The target was the bacterial Thoeris protein ThsB, a TIR-like domain-containing protein.

Target sequence: MAKKKVFVSFDYTNDKHYKFLLNAWDANKNLDFVFNDCSSDEIQSNNIPTIRGGLTRRINTTTYTLVIVGKEANKQHKDHVDIGYKNWINFEVAKSKEHGNKLVAVKLDKSYESPDQLLNSGAKWAMSFSQDAIIKALNEA

Starting minibinder: NKEDKKEKEDKEDMKMLKNLYNTIKDFKDQPDQTLVFELGDVNITLTKKDGKLTIKLKQKKGKSRTKRDSKIYDLIDKIQ

Predicted structure:
Amino acid sequence: MAKKKVFVSFDYTNDKHYKFLLNAWDANKNLDFVFNDCSSDEIQSNNIPTIRGGLTRRINTTTYTLVIVGKEANKQHKDHVDIGYKNWINFEVAKSKEHGNKLVAVKLDKSYESPDQLLNSGAKWAMSFSQDAIIKALNEA
Amino acid sequence: NKEDKKEKEDKEDMKMLKNLYNTIKDFKDQPDQTLVFELGDVNITLTKKDGKLTIKLKQKKGKSRTKRDSKIYDLIDKIQ
Repeated sequence: MAKKKVFVSFDYTNDKHYKFLLNAWDANKNLDFVFNDCSSDEIQSNNIPTIRGGLTRRINTTTYTLVIVGKEANKQHKDHVDIGYKNWINFEVAKSKEHGNKLVAVKLDKSYESPDQLLNSGAKWAMSFSQDAIIKALNEA
Repeated sequence: NKEDKKEKEDKEDMKMLKNLYNTIKDFKDQPDQTLVFELGDVNITLTKKDGKLTIKLKQKKGKSRTKRDSKIYDLIDKIQ
């Protein structure tokens, strides 16, 4: 049975451990989903167009996008002009929408600002970082 | 066959343990906070307070320790 491929959009500096935990859950259970483990920081390049291309290619291999909404998920990136979006998470959500990916978001805290690109996106939400909530949102998307 | 099934289970266990290790490694670099999650039948609490990491493991109520759970406990012992 082929698993559905999920691109995980997250803040590498602050929220990387949540990405690792998703992968640990995937390995520990016979889930219908497999989580992509690439971020902009993991692409070995300082060239913004190259990073954009690499992320787009990774997104285009998936059918779902899961956004981890942490404290700085909507913070403006210093390179926002060259990125073409406020930050890399917003770029990744925009490209996910262009590819037709189903969108799921997990809000780590109700006070955290959601990435702009999730506004009116039809995303399904997990309101806490729990396996049950995230899998439910994925199944509903 | 049994050999293929065992190899798949061992590979999945190693992926789980690698990701658990990386979760803890990354958490050590974060500001003081608490992260609570389940893996296998084990409840895991990571606490960073005053820059010090504490890892608490507790078997889920009513669940006996599985072979997979034992690997989780062993990894945490090695980290400390």

All structures were computer models, and effects on binding were predicted from them rather than measured.

## Trial 1

The binder was changed from N to Q at position 19 and Q to N at position 30. N19 had rested against target N23 and A24, while Q30 touched target N14 and H17 and hydrogen-bonded to the T13 backbone. Predicted binding was much weaker than for the starting design, which remained the running best. No reliable pose emerged. Both changes preserved the amide, suggesting that side-chain length mattered at one or both sites.

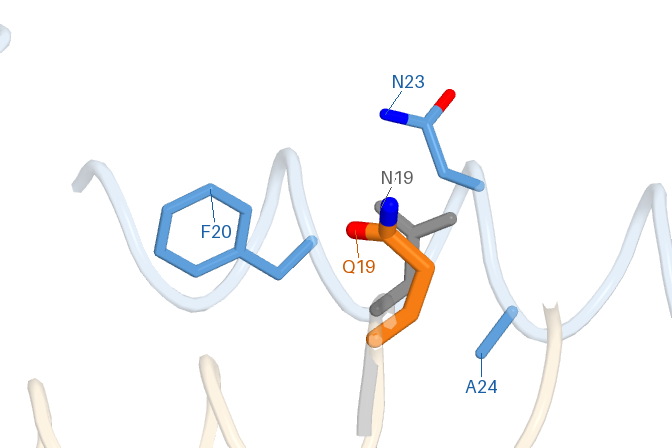
N to Q at position 19, with the old side chain gray, the new one orange, and target F20, N23 and A24 blue. The close-ups each come from a single predicted structure, whose polar contacts are dashed; some don't hold up in repeat predictions, and the text doesn't count them.

## Trial 2

The binder's first strand received L to W at position 35, which had contacted target Y18, and E to I at position 38, whose backbone bonded to target W25. The calculation strongly disfavored the pair and left the binder's placement uncertain, possibly because tryptophan was too bulky.

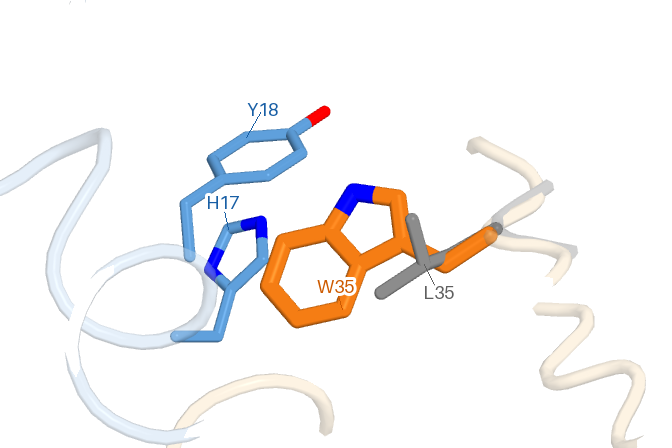
L to W at position 35, overlaid on the earlier pose, with target H17 and Y18.

## Trial 3

E to P at position 12 replaced a helical residue grazing target A27, and L to E at position 39 replaced one lying against target A24 and N28. The predicted effect was strongly negative. Binder E39 kept only the A24 contact, and the neighboring backbone bond to target W25 disappeared. Proline may have strained the helix, or the charge may have unsettled the strand.

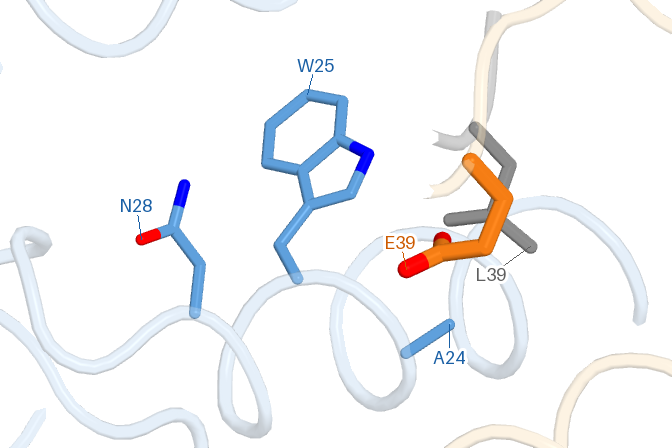
L to E at position 39, with target A24, W25 and N28.

## Trial 4

This trial combined D to Q at position 26, E to D at position 38 and L to N at position 39. Binder D26 had formed a salt bridge with target K16 and hydrogen bonds with H17, while the strand pair met target A24, W25 and N28. The combination was computed to be highly unfavorable, with no dependable pose. Losing either the charge or the hydrophobic packing could have been responsible.

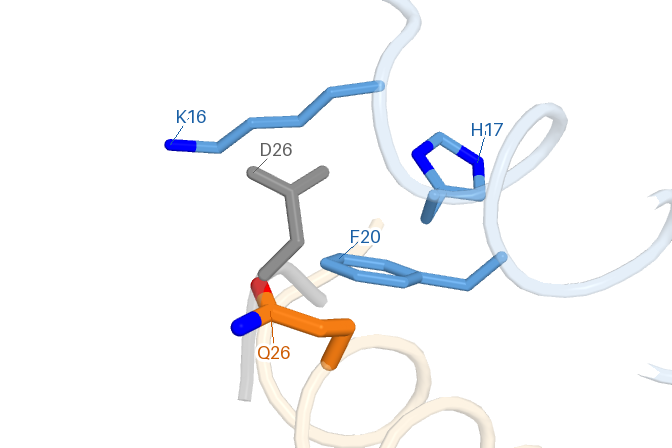
D to Q at position 26, with target K16, H17 and F20.

## Trial 5

N to K at position 22, against target F20, accompanied E to D at position 38, backbone-bonded to target W25. Predicted binding was stronger, and this became the running best. Both contacts persisted, leaving the gain unexplained.

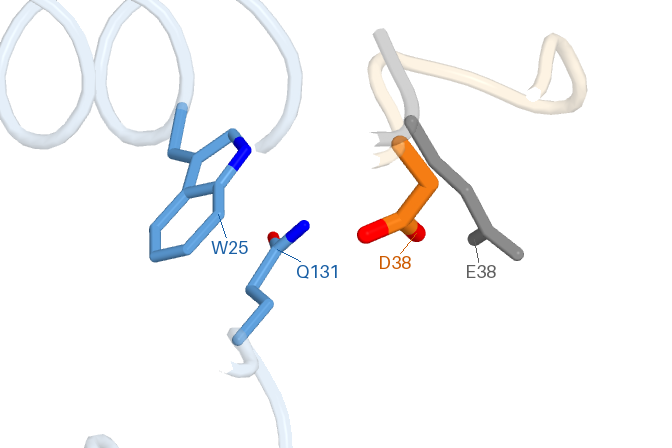
E to D at position 38, with target W25 and Q131.

## Trial 6

The changes were E to L at position 12, which had skimmed target A27 and N30, and L to I at position 39, which had met target A24, W25 and N28. The calculation favored the pair, and both were carried forward. Binder L12 still brushed target A27, while I39 lay against target L21 and N28. Leucine may have suited the nonpolar alanine better than glutamate did, although neither change was isolated.

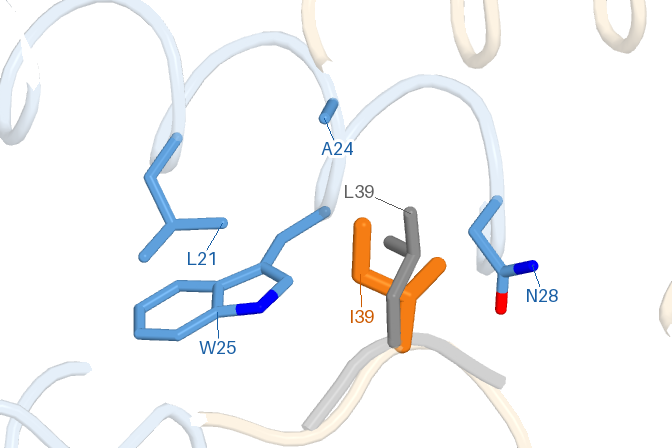
L to I at position 39, with target L21, A24, W25 and N28.

## Trial 7

T to S at position 23 came with L to I at position 35 and L to A at position 57. Binder T23 had touched target H17 and bonded to the L21 backbone, L35 had met target Y18, and L57 had no lasting target contact. The predicted effect was positive, and all three entered the running best. S23 nestled against target H17 and L21, bonding to the H17 backbone, while I35 made only glancing contact. The smaller serine may have fitted this helix more closely, though its share of the gain was unknown.

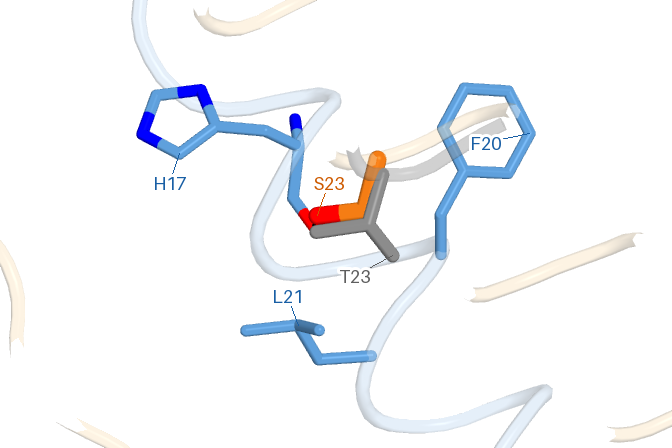
T to S at position 23, with target H17, F20 and L21.

## Trial 8

K to L at position 5 removed a positive charge near target K29, and M to I at position 16 replaced a residue brushing target A24 and A27. Predicted binding was far weaker. I16 settled against target A27, but binder R68 lost its bond to that residue's backbone, perhaps because the branched isoleucine shifted the local fit.

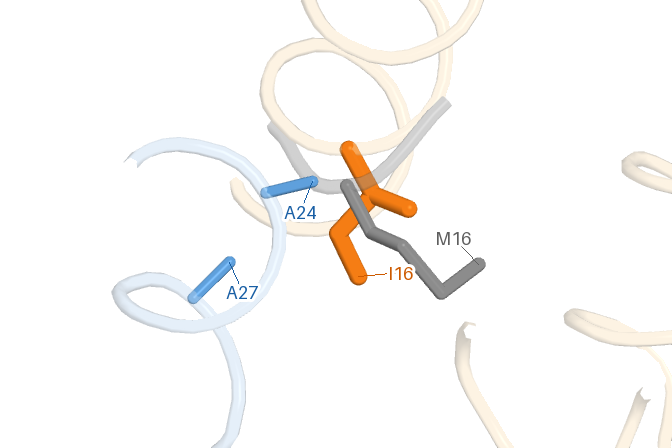
M to I at position 16, with target A24 and A27.

## Trial 9

The binder received F to R at position 27, D to N at position 38 and R to W at position 68, sites that had contacted target H17, W25 and A27, respectively. The set was strongly disfavored by the calculation and could not be placed reliably. Removing the ring of F27 or the hydrogen-bonding group of R68 was a plausible cause.

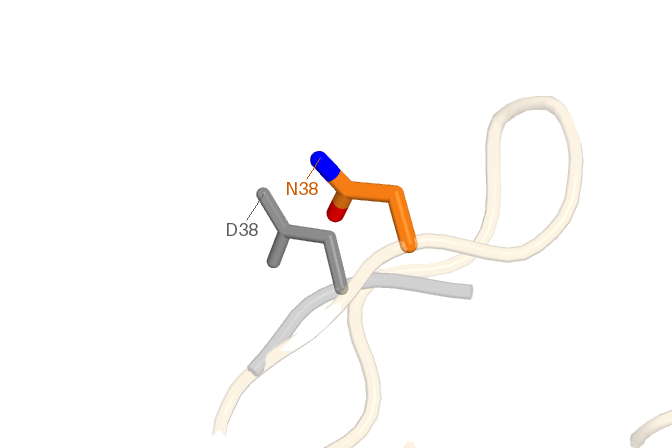
D to N at position 38, overlaid on the earlier pose, with no target residue near enough to draw.

## Trial 10

L to E at position 12 and S to T at position 23 were joined by L to F at position 75. Binder L12 had rested on target A27 and S23 on target H17 and L21, whereas L75 had no regular target partner. The predicted effect was strongly negative. E12 moved to target K29, T23 lacked serine's hydrogen bond, and bonds to target N23 and A27 vanished, suggesting a less well-seated binder.

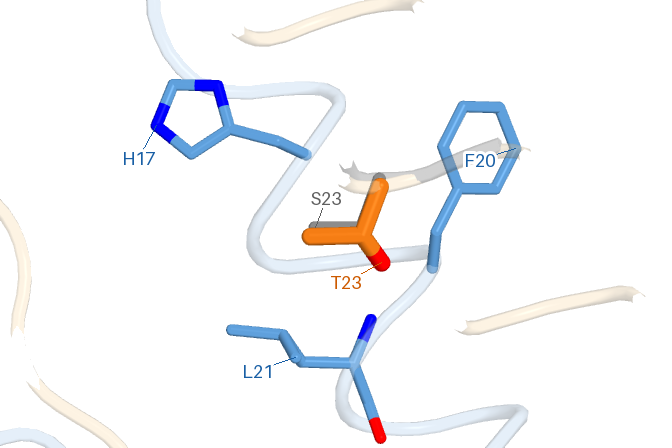
S to T at position 23, with target H17, F20 and L21.

## Trial 11

L to E at position 12 and S to T at position 23 were next tried alone, at the same contacts with target A27, H17 and L21. Predicted binding was weaker. T23 bonded to the backbone of target L21 instead of H17, and binder R68 released target A27. The milder decline implied that F75 had added a penalty in trial 10, perhaps through the binder's fold.

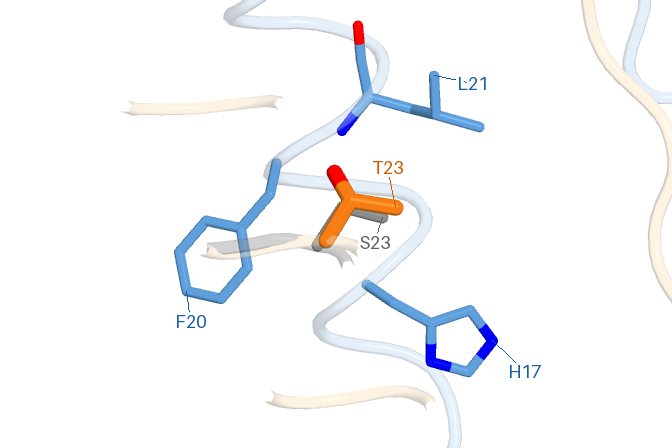
S to T at position 23, beside target H17, F20 and L21.

## Trial 12

Q to R at position 30 altered the loop contacting target T13, N14 and H17, and I to L at position 39 altered a light contact with target L21, A24 and W25. The pair was computed to be unfavorable. R30 added a bond to the target N14 backbone and L39 pressed against target L21, although binder K15 left target A27. These contacts did not readily explain the decline.

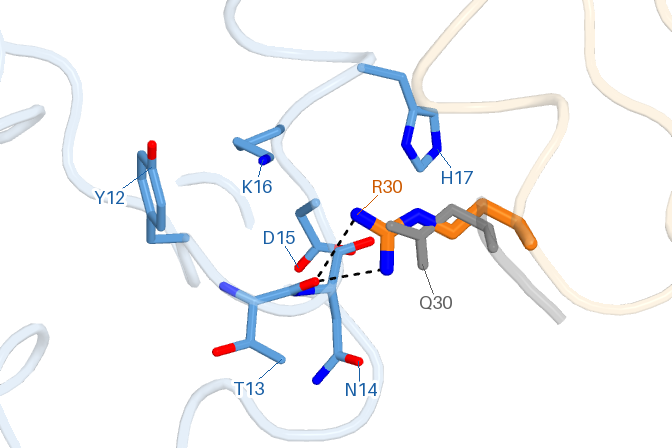
Q to R at position 30, with target T13, N14 and H17 among the residues drawn.

## Trial 13

L to M at position 12, N to I at position 19 and F to S at position 27 replaced residues contacting target A27, N23 and H17, respectively. Predicted binding was much weaker, and no trustworthy complex formed. Likely causes included isoleucine's inability to replace the amide's hydrogen bond and the loss of the aromatic ring.

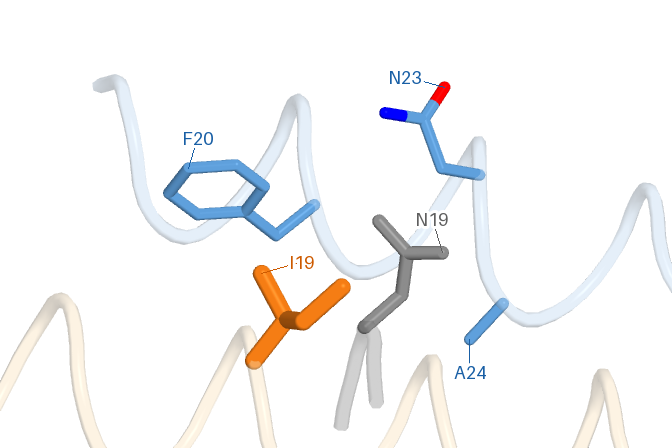
N to I at position 19, overlaid on the earlier pose, with target F20, N23 and A24.

## Trial 14

The changes were L to N at position 12, K to R at position 22 and S to D at position 23, which had faced target A27, F20, and H17 with L21, respectively. The calculation heavily disfavored them and gave no secure pose. Aspartate may have been poorly tolerated so near the target's backbone and L21.

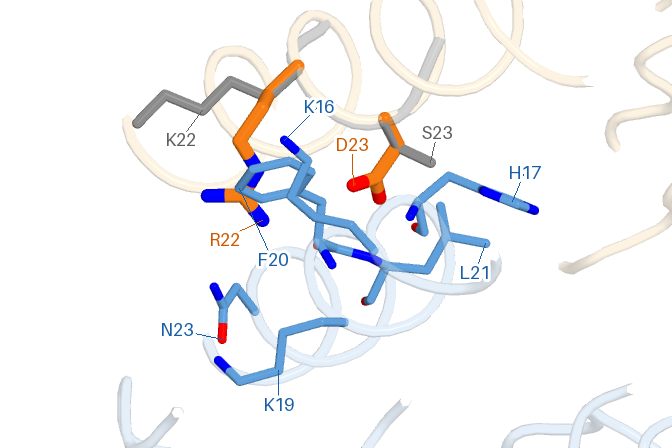
S to D at position 23 and K to R at position 22, overlaid on the earlier pose, near target H17, F20 and L21.

## Trial 15

L to Q at position 20, which had grazed target L21 and A24, was paired with D to E at position 26, the partner of target K16 and H17. The predicted effect was strongly negative, and the pose was uncertain. Since the charge was retained, glutamate's extra length or glutamine's polarity may have been responsible.

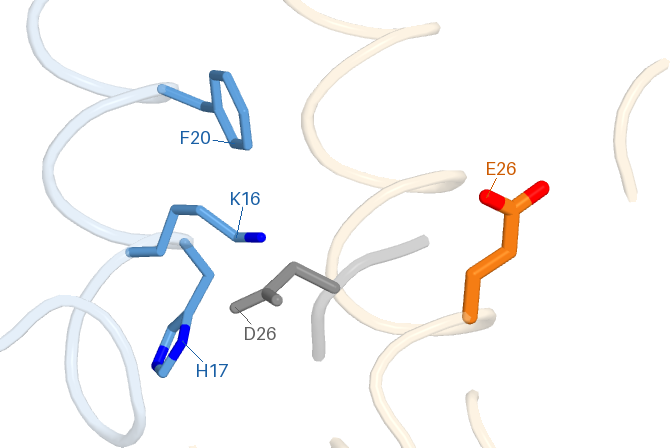
D to E at position 26, overlaid on the earlier pose, with target K16, H17 and F20.

## Trial 16

L to E at position 12 and S to T at position 23, facing target A27, H17 and L21, returned with I to L at position 35, which had brushed target H17 and Y18. Predicted binding was weaker. L35 regained firm contact with target Y18, but this apparently did not offset losses that included binder K15's salt bridge to target D26.

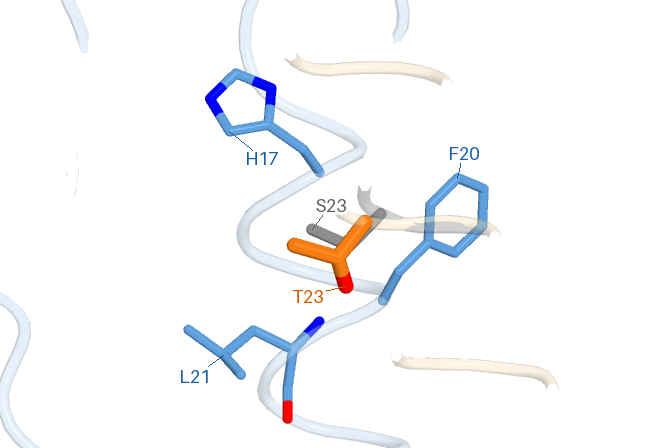
S to T at position 23, near target H17, F20 and L21.

## Trial 17

M to Y at position 16, S to A at position 23 and F to T at position 27 were combined. M16 had skimmed target A24 and A27, and the other two had engaged target H17. The set was computed to be highly unfavorable. Binder Y16 covered target A24, A27 and N28, but A23 lost the bond to target H17, which T27 scarcely reached. Those losses may have outweighed the new contacts.

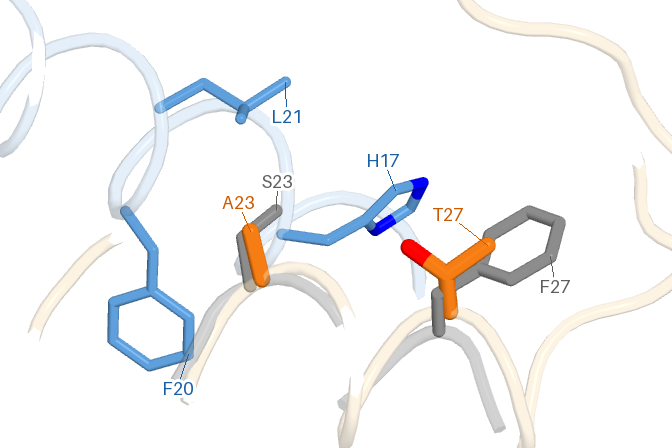
S to A at position 23 and F to T at position 27, with target H17, F20 and L21.

## Trial 18

L to E at position 12 and S to T at position 23, again facing target A27, H17 and L21, accompanied D to N at position 41, a loop site without persistent target contact. The predicted effect was negative. Bonds formed to target N28, but those to target N23 and A27 were lost. The resemblance to trial 11 suggested that N41 mattered little.

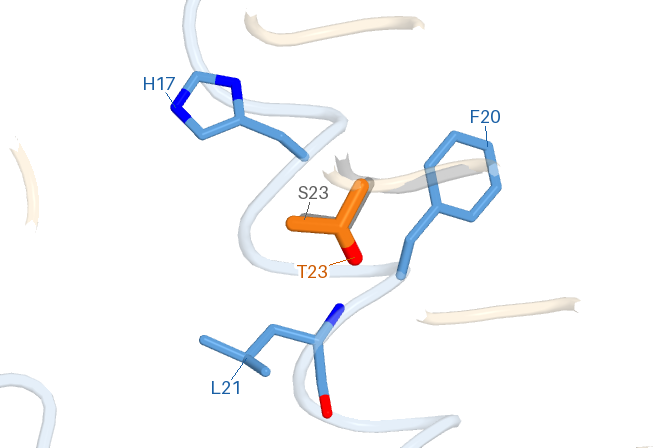
S to T at position 23, alongside target H17, F20 and L21.

## Trial 19

F to H at position 37, against target L21, came with D to E at position 38, backbone-bonded to target W25. The calculation disfavored the pair. H37 also reached target Y18 and E38 bonded to target Q131, but binder K15 lost its salt bridge and S23 left target L21. Polar histidine may have suited that leucine less well than phenylalanine.

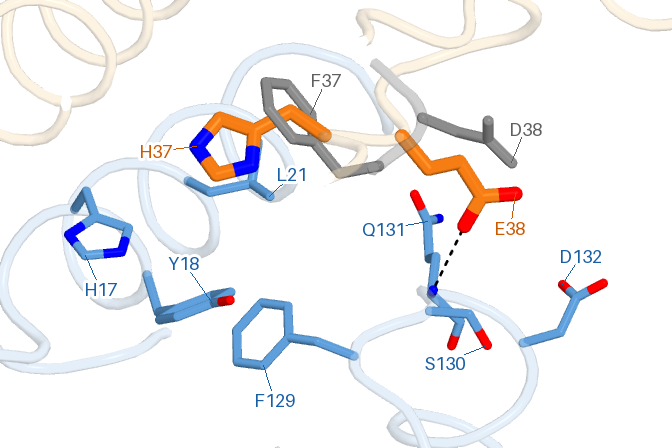
F to H at position 37 and D to E at position 38, near target Y18, L21, W25 and Q131.

## The final design

The design from trial 7 was the overall best, with much stronger predicted binding than the start and a confidently modelled interface. Its new residues were L12, K22, S23, I35, D38, I39 and A57.

Final sequence: NKEDKKEKEDKLDMKMLKNLYKSIKDFKDQPDQTIVFDIGDVNITLTKKDGKLTIKAKQKKGKSRTKRDSKIYDLIDKIQ

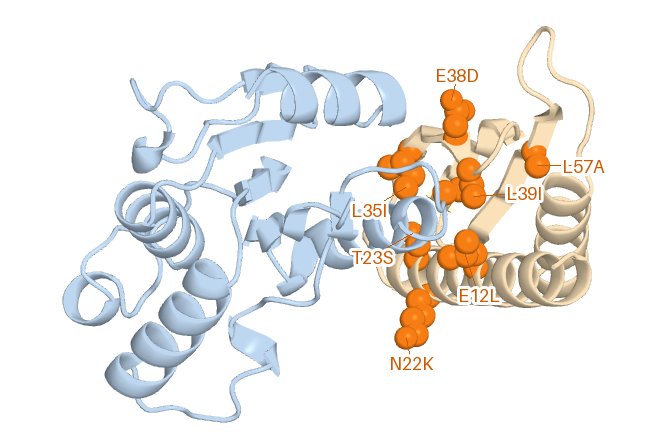
The final complex, with the target pale blue, the binder pale orange and side chains that differ from the start as orange spheres.

The predictions favored a binder helix lying along target residues 13 to 27. Around target H17, they favored a small hydroxyl at binder position 23, an aromatic ring at 27, glutamine at 30 and a short acid at 26 that also paired with target K16. Further along, binder K22 lay against target F20, N19 bonded to target N23, K15 paired with target D26, and nonpolar L12 covered target A27, whose backbone accepted a bond from binder R68. The binder's strand supplied hydrophobic F37 against target L21 and a backbone bond from D38 to target W25.

Because changes always came in groups, these individual preferences remained inferences. The predictions argued against replacing binder S23, F27 or N19, lengthening D26, placing polar residues at 20, 37 or 39, and adding branching or bulk at 16. Extra contacts elsewhere did not by themselves strengthen predicted binding.